The binder covers a mostly helical surface of a TNase-like domain-containing protein from Sphingomonadales, where arginines lie among aliphatic side chains beside a second helix and its adjoining loop. The binder is a nanobody, and both chains are numbered sequentially, without an antibody numbering scheme.

Target sequence: MSLLLSAAALAIAVCPPPPTRRETCVHDGDTVWIDREKIRLLEIDAPELDATDPDERRRAILARARLVALLDGEAVIIRRDGHDCFGRTLARIETAQGDVGQALLREGLAEAYRGERHPCG

Starting nanobody: EVQLVESGGGLVQAGGSLRLSCAASGFTDDLSIDYWYRQAPGKQRVVVASIISDGIITYSNSVKGRFTISRDNAKNTVYLQMNSLKPEDTAVYYCARMSLSGDVVYYHWGQGTQVTVSS

The predicted pose of the binder on its target:
């Protein structure tokens, strides 16, 4: 006799617009909500949805859509590594196909985080 | 009406080369990313190469230096040149496109083409 225990696969899509509560959804190419926890993916910098450059905005839309595709239907392992000054959990997220942040980087939908951003405050 | 059609697969000896083609038709996208995936027997489908329509190219570590992705915009065709083939490259190869038209993202797959590398 065996008991089959399986991790639940994520059901995830693009985050709904306000005022709908964000529980499990992709905000943009480097920010995702899982079970009401806001996660910032480590080591990558996705294009900005509100960038002034329209080519950057278009790449940002694709990056967000790709992150949904990488996560939806997958069991995940979240490897947390602290918080940023905005209260987001810093983490890597892994699926059976590997680290989703590295997939975006490898596919040209994100850049390596180079530490050029100003510190909080 | 939108199609991706792979061709160029086959049987080749280790050390040999193949060129895969992915002909795209019916797309009216503003920006796209084309992928080559492969799925070996009993394994998950994984990305081996990608190219964004503005020219950014990436490869998985397992194929870097041996495979070259390219795109002919006039023919709307993406290629995968596979050199120095190894038995572990044996898989069904799929092309895929994630495309943006207006604010809407579309994701399409080809039917796949078999590549078999004999030792």
């Amino acid at each position: 006799m065996s008991l089959l225990l399986s991790a639940a696969a994520l059901a995830i899509a693009v985050c709904p617009p306000p005022p709908t509560r964000r529980e499990t959804c992709v905000h943009d190419g480097d920010t995702v909500w899982i079970d009401r926890e806001k996660i910032r993916l480590l080591e990558i910098d996705a294009p900005e949805l509100d960038a002034t450059d329209p080519d950057e905005r278009r790449r940002a839309i694709l990056a967000r859509a790709r992150l949904v595709a990488l996560l939806d239907g997958e069991a995940v392992i979240i490897r947390r590594d602290g918080h940023d000054c905005f209260g987001r959990t810093l983490a890597r997220i892994e699926t059976a196909q590997g680290d989703v942040g590295q997939a975006l980087l490898r596919e040209g939908l994100a850049e390596a985080y180079r530490g050029e951003r100003h510190p909080c405050g | 009406e939108v199609q991706l059609v792979e061709s160029g697969g086959g049987l080749v000896q280790a050390g040999g080369s193949l060129r895969l083609s992915c002909a795209a038709s019916g797309f009216t996208d503003d920006l796209s990313i084309d992928y080559w995936y492969r799925q070996a027997p009993g394994k998950q489908r994984v990305v081996v190469a990608s190219i964004i329509s503005d020219g950014i190219i990436t490869y998985s570590n397992s194929v870097k230096g041996r495979f070259t992705i390219s795109r002919d915009n006039a023919k709307n065709t993406v290629y995968l040149q596979m050199n120095s083939l190894k038995p572990e490259d044996t898989a069904v190869y799929y092309c895929a496109r994630m495309s943006l038209s207006g604010d809407v993202v579309y994701y399409h797959w080809g039917q796949g083409t078999q590549v078999t590398v004999s030792s």

All structures and binding effects here are computed, and nothing has been measured.

At the start, the binder's Leu31, Met98, Leu100 and Val105 lie against the target helix bearing Arg58, Arg59, Leu62, Ala65 and Arg66. Binder tyrosines hydrogen-bond to target Arg66 and Glu107. Each mutant is made from, and compared with, the parent sequence, meaning the best design so far.

What happens when S50F and D54I in CDR2 are combined with Y107N in CDR3?

Prediction: A large loss of binding is expected. In the parent, Ser50 hydrogen-bonds to the backbone of target Glu107, Asp54 forms a salt bridge with target Arg59, and Tyr107 hydrogen-bonds to target Arg66. The mutant cannot be placed reliably, and with all of these partners changed together, no single mutation can be blamed.

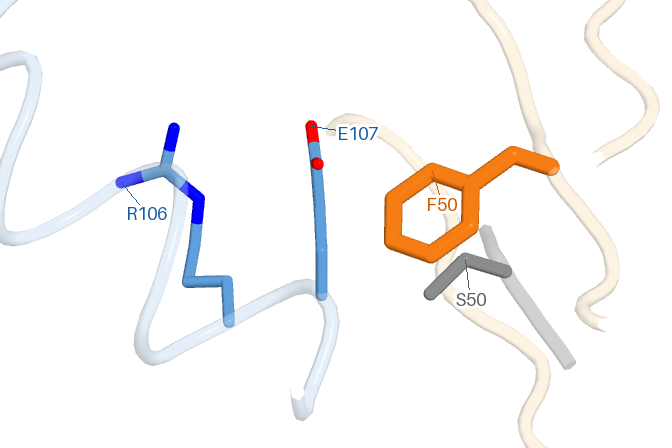
S50F is shown near target Arg106 and Glu107, with the old side chain gray, the new one orange and target residues blue. Here and below, any dashes link polar atoms that lie close in one sampled model; the discussion ignores those that don't recur across predictions.

What does S50Q do on its own?

Prediction: It causes a large predicted loss. Serine's short hydroxyl reaches the backbone of target Glu107, whereas glutamine yields no dependable model of the complex. Glutamine can also hydrogen-bond, so its extra length is the likelier problem.

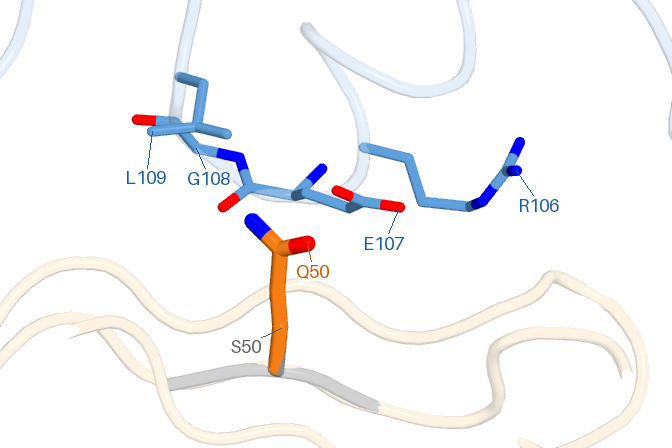
S50Q is overlaid on the parent's pose beside target Arg106, Glu107, Gly108 and Leu109.

How does the binder respond to M98L in CDR3?

Prediction: The result is a large predicted gain, and this mutant becomes the parent sequence. Leucine touches target Leu62, Ala65 and Arg66 just as methionine does, so its branched, less flexible shape may simply fit better. Elsewhere, framework Val46 and the backbone of Val47 pick up target Gln97, while binder Thr58 loses its hydrogen bond to the target's Arg106 backbone and binder Val105 leaves Leu62.

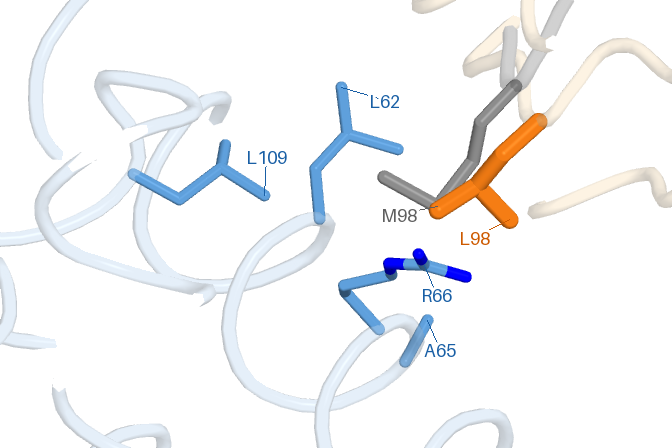
M98L appears among target Leu62, Ala65, Arg66 and Leu109.

What is the effect of I57T in CDR2?

Prediction: Modelled binding is essentially unchanged, and the parent is kept. Neither isoleucine nor threonine makes a lasting contact with the target, which probably explains the indifference.

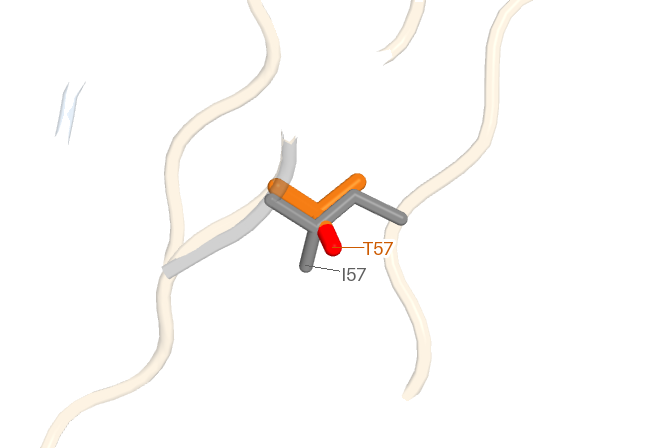
I57T is shown with no target residue near enough to draw.

What follows from placing an acid in CDR1 with L31D?

Prediction: A large loss is predicted. Leu31 rests against target Arg59 and Leu62. Aspartate still touches Leu62 and forms a salt bridge with Arg59, but the binder shifts and its framework contacts with target Gln97 disappear. An added charge pair apparently cannot replace the way a nonpolar side chain seats this loop.

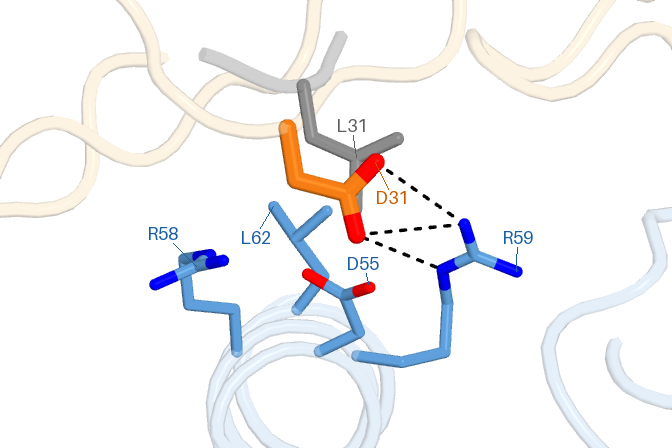
L31D is drawn with target Asp55, Arg58, Arg59 and Leu62.

How does a mutant with I33L in CDR1 and S50Y and I56E in CDR2 fare?

Prediction: It suffers a large predicted loss. The parent's Ile33 lies against target Leu109, while its Ser50 and Ile56 only graze the region around target Glu107. No trustworthy pose emerges for the mutant. Crowding by tyrosine would agree with S50Q, though the new glutamate could also be repelled by Glu107.

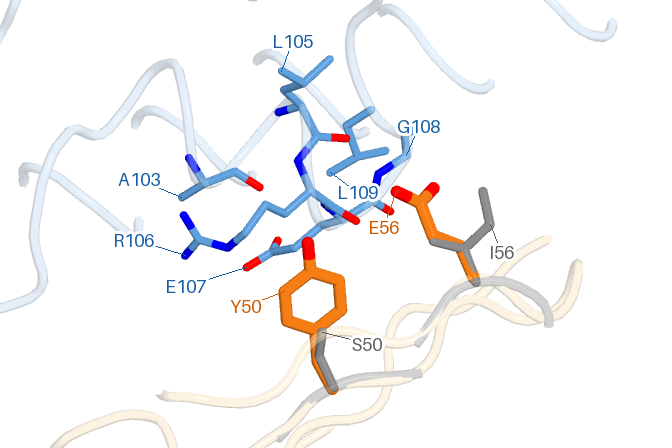
I56E and S50Y are overlaid on the parent's pose near target Arg106, Glu107, Gly108 and Leu109.

What comes of L31I, I52N and L100I, one in each CDR?

Prediction: Together they give a predicted gain, and all three pass into the parent sequence. Ile31 contacts target Arg58 and Arg59, where leucine contacts Arg59 and Leu62. Asn52 replaces a glancing contact with a hydrogen bond to the backbone of target Glu107. Ile100 extends that position's reach from target Arg58 to Ile61 and Leu62, and binder Asp103 also meets Ile61. Closer packing and the new hydrogen bond may both help, but their shares cannot be separated.

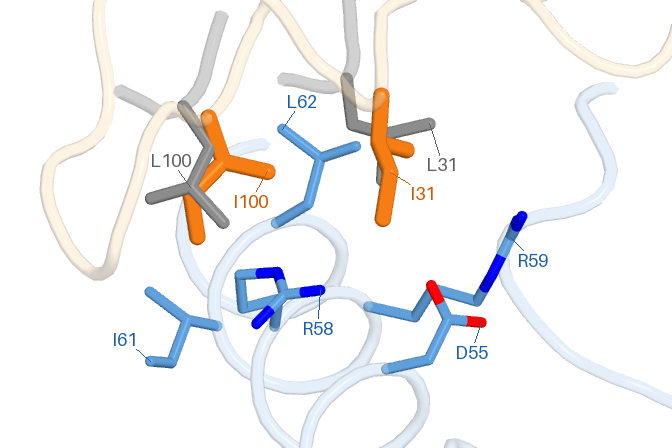
L31I and L100I are shown with target Asp55, Arg58, Arg59, Ile61 and Leu62.

What if N52I in CDR2 accompanies S99H and Y107R in CDR3?

Prediction: The computed loss is large. Ile52 trades the hydrogen bond to target Glu107 for contact with target Leu109, and His99 lacks serine's light touch on target Leu62. Tyr107 hydrogen-bonds to target Arg66 and lies against Ala69; arginine bonds to the Ala69 backbone instead, bringing its positive charge close to Arg66. Repulsion is a plausible cause, although packing around binder Leu98 and Ile100 also changes.

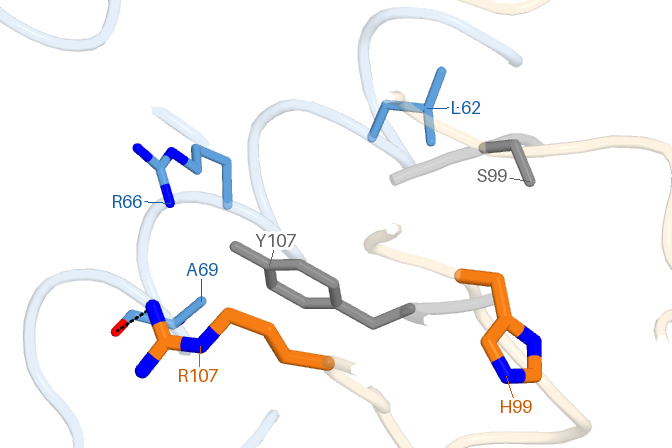
Y107R and S99H appear beside target Leu62, Arg66 and Ala69.

How do I31L and I100L behave alongside I56S in CDR2?

Prediction: This mutant shows a large predicted loss. The parent's Ile31 and Ile100 cover the helix around target Arg58, and its Ile56 brushes target Arg106, Glu107 and Gly108. The mutant has no well-defined placement. Both leucines occur in earlier parents, which casts suspicion on Ser56 or on the combination, but the contacts do not explain so large an effect.

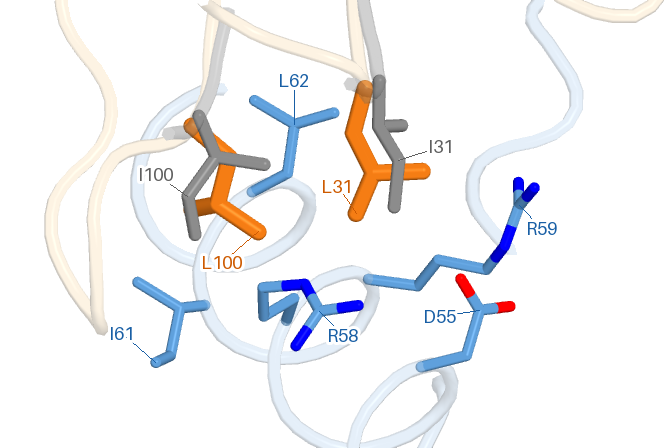
I31L and I100L are overlaid on the parent's pose near target Arg58, Arg59, Ile61 and Leu62.

What does I31A alone do in CDR1?

Prediction: A loss is predicted. Isoleucine lies along target Arg58 and Arg59, whereas alanine only just reaches Leu62. Binder Asp30 gains contact with Arg58, but the salt bridge from binder Asp54 to Arg59 goes, as does the contact of binder Asp103 with target Ile61. Nonpolar bulk here seems to support neighboring interactions as well as its own.

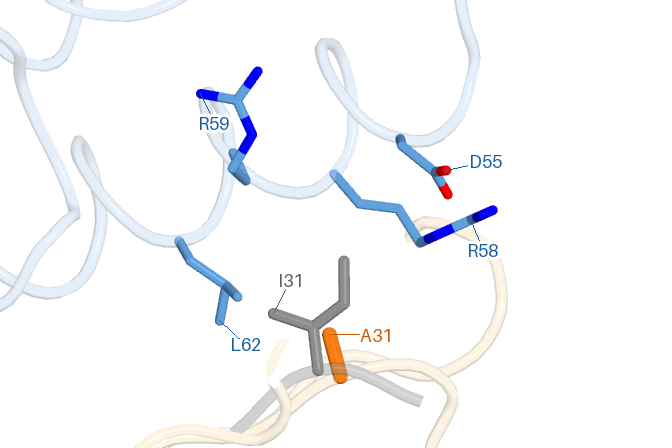
I31A is drawn beside target Asp55, Arg58, Arg59 and Leu62.

Where do N52I and T58A in CDR2, with I100L in CDR3, leave the binder?

Prediction: Expected binding stays about level, and the mutations are not carried forward. Position 52 loses its hydrogen bond to target Glu107, Ala58 keeps target Arg106 but not Glu107, and Leu100 keeps target Arg58 and Ile61 but not Leu62. New contacts from binder Ile56 to target Gly108 and binder Leu98 to target Ala65 may compensate. The Asn52 hydrogen bond thus appears dispensable in this setting.

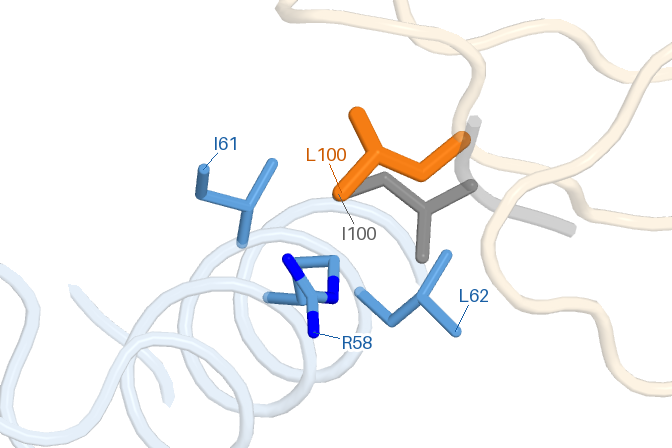
I100L is shown with target Arg58, Ile61 and Leu62.

What happens when CDR3 takes G102Q, V105D and Y107E?

Prediction: There is a large predicted loss. In the parent, Gly102 skims target Arg58, Val105 sits on target Ile61 and Ala65, and Tyr107 engages target Arg66 and Ala69. The mutant finds no convincing pose. Acids might seem suited to an arginine-rich helix, but these would probably face its nonpolar parts, where shedding water is costly.

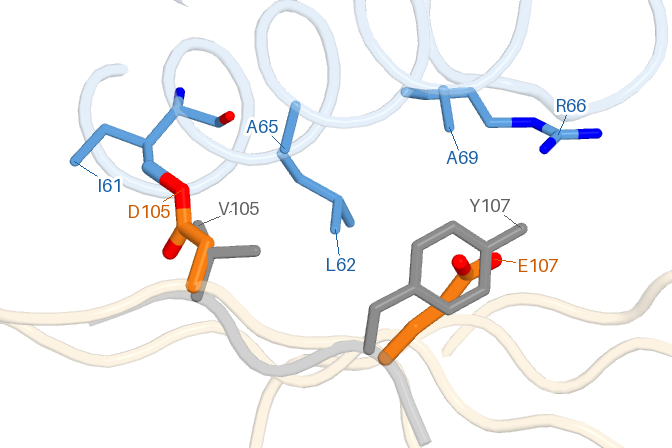
V105D and Y107E appear with target Ile61, Leu62, Ala65, Arg66 and Ala69.

What is the combined effect of Y35V in CDR1, T58Q in CDR2 and Y107F in CDR3?

Prediction: They bring a large computed loss. The parent's Tyr35 hydrogen-bonds to target Arg66 and Glu107, its Tyr107 also bonds to Arg66, and its Thr58 touches target Arg106 and Glu107. The mutant's contacts are uncertain, but neither valine nor phenylalanine has a hydroxyl to make those bonds, which may account for the result.

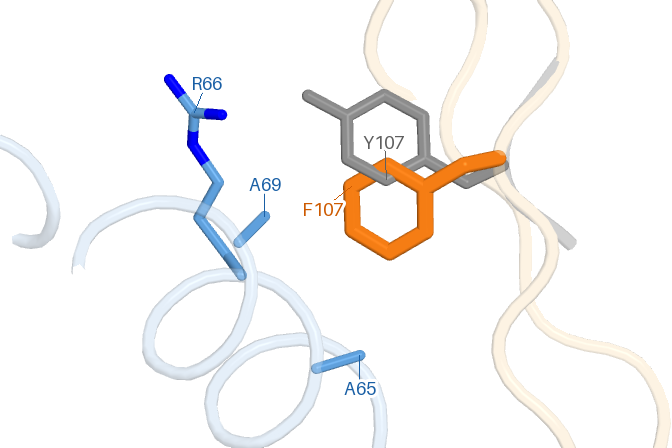
Y107F is overlaid on the parent's pose beside target Ala65, Arg66 and Ala69.

How does CDR3 take to G102V, V105L and Y107R?

Prediction: The modelled loss is large, and no reliable complex emerges. Gly102 near target Arg58 and Val105 on target Ile61 and Ala65 both give way to bulkier residues, while the tyrosine bonded to target Arg66 becomes a like charge. Repulsion, crowding or loss of glycine's backbone freedom could each contribute.

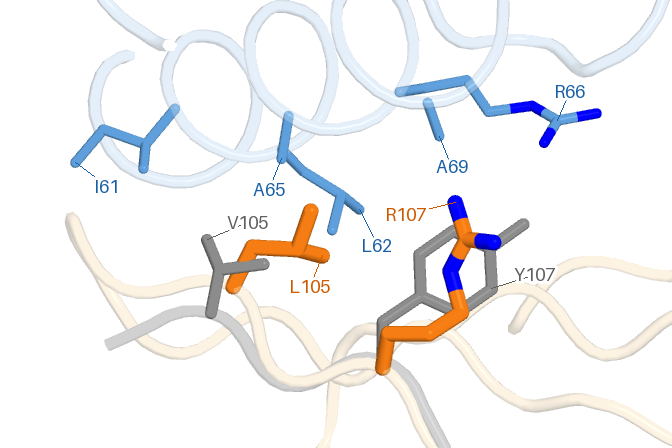
Y107R and V105L are overlaid on the parent's pose near target Ile61, Ala65, Arg66 and Ala69.

What about S99L, D103S and Y107E in the same loop?

Prediction: A large predicted loss results. The parent's Ser99 grazes target Leu62, its Asp103 touches target Ile61, and its Tyr107 spans target Arg66 and Ala69. The mutant's position is unresolved. Glutamate could pair with Arg66 but lacks a ring to cover Ala69, a possible explanation that the accompanying mutations leave unproven.

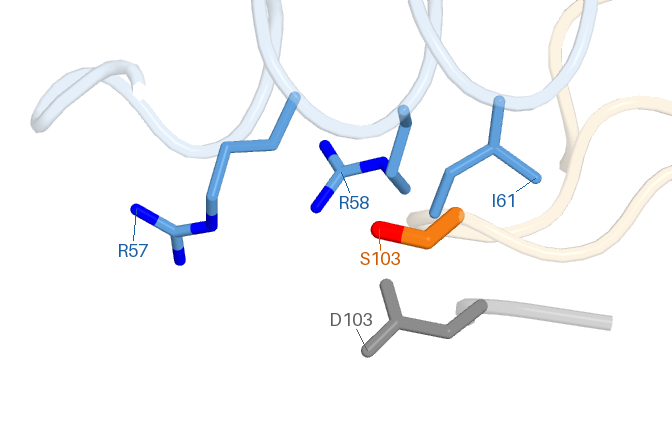
D103S is drawn with target Arg57, Arg58 and Ile61.

What does the single CDR1 mutation Y35E do?

Prediction: By itself it produces a large predicted loss. Tyr35 lies against target Arg66 and Glu107 and hydrogen-bonds to both, while the mutant cannot be confidently positioned. A neutral ring with a hydroxyl probably suits this pair of opposite charges, whereas glutamate offers less packing surface and may repel Glu107.

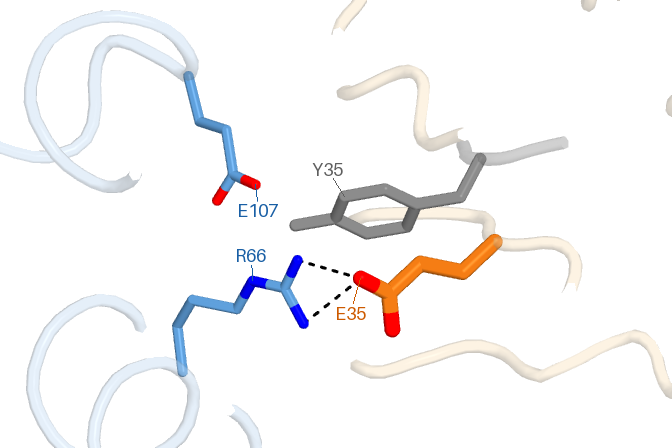
Y35E is shown beside target Arg66 and Glu107.

How does I31E in CDR1 combine with L98M and I100D in CDR3?

Prediction: The outcome is a large computed loss, with no settled pose. The parent's Ile31, Leu98 and Ile100 together cover target Arg58, Arg59, Ile61, Leu62 and Arg66. The mutant puts acids at two of these nonpolar positions and undoes M98L. The result agrees with the single mutants at 31 and 98, without isolating a cause.

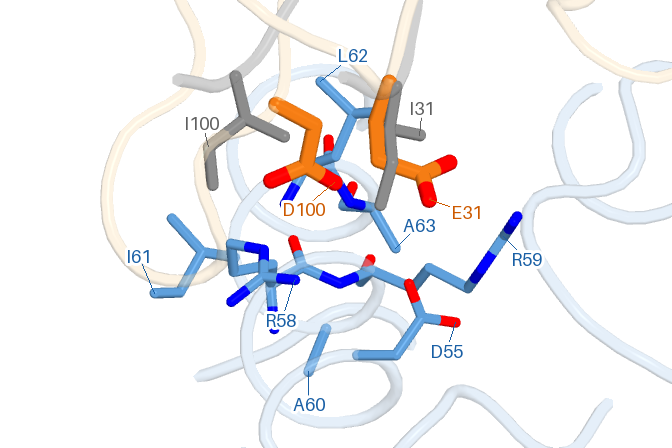
I100D and I31E are overlaid on the parent's pose near target Asp55, Arg58, Arg59, Ile61 and Leu62.

The best design overall carries L31I, I52N, M98L and L100I. It shows a large predicted gain over the starting nanobody, and confidence in its modelled interface is moderate.

Final sequence: EVQLVESGGGLVQAGGSLRLSCAASGFTDDISIDYWYRQAPGKQRVVVASINSDGIITYSNSVKGRFTISRDNAKNTVYLQMNSLKPEDTAVYYCARLSISGDVVYYHWGQGTQVTVSS

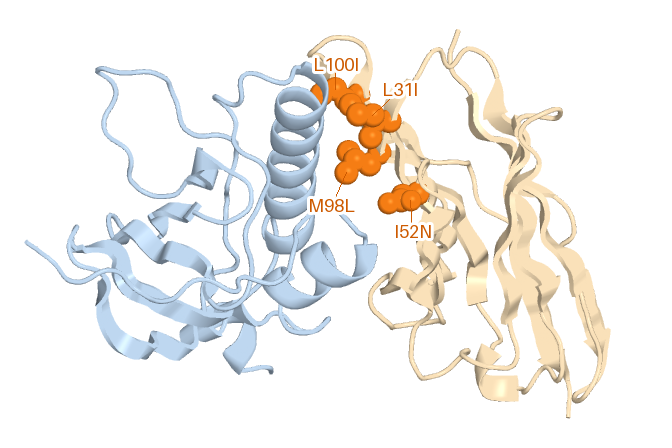
The whole final complex shows the target in pale blue, the binder in pale orange and side chains that differ from the start as orange spheres.

Against this target, the predictions favor branched nonpolar side chains along the helix from Arg58 to Arg66, whose arginines offer packing surface as well as charge. Leucine at binder position 98 has the clearest support. Position 31 does better with isoleucine than alanine, position 100 can take isoleucine or leucine depending on context, and binder Val105 covers target Ile61 and Ala65.

The favored designs also keep Tyr35, Tyr37 and Tyr107 around target Arg66, with Tyr35 reaching target Glu107 too. Of these tyrosines, only Tyr35 is tested alone; Tyr37 is never changed, and every mutant lacking Tyr107 shows a large predicted loss but carries other mutations. In CDR2, the predictions favor a small Ser50, with Asp54 paired to target Arg59 and an apparently optional hydrogen bond from Asn52. Binder Ile33 on target Leu109, and framework Gln44 and Val46 near target Gln97, complete the interface.

The predictions argue against larger residues at binder position 50, acids at 31 and 35 and, less certainly, charges at 100, 105 and 107. A nearby target arginine is not reason enough to trade a well-packed side chain for an acid.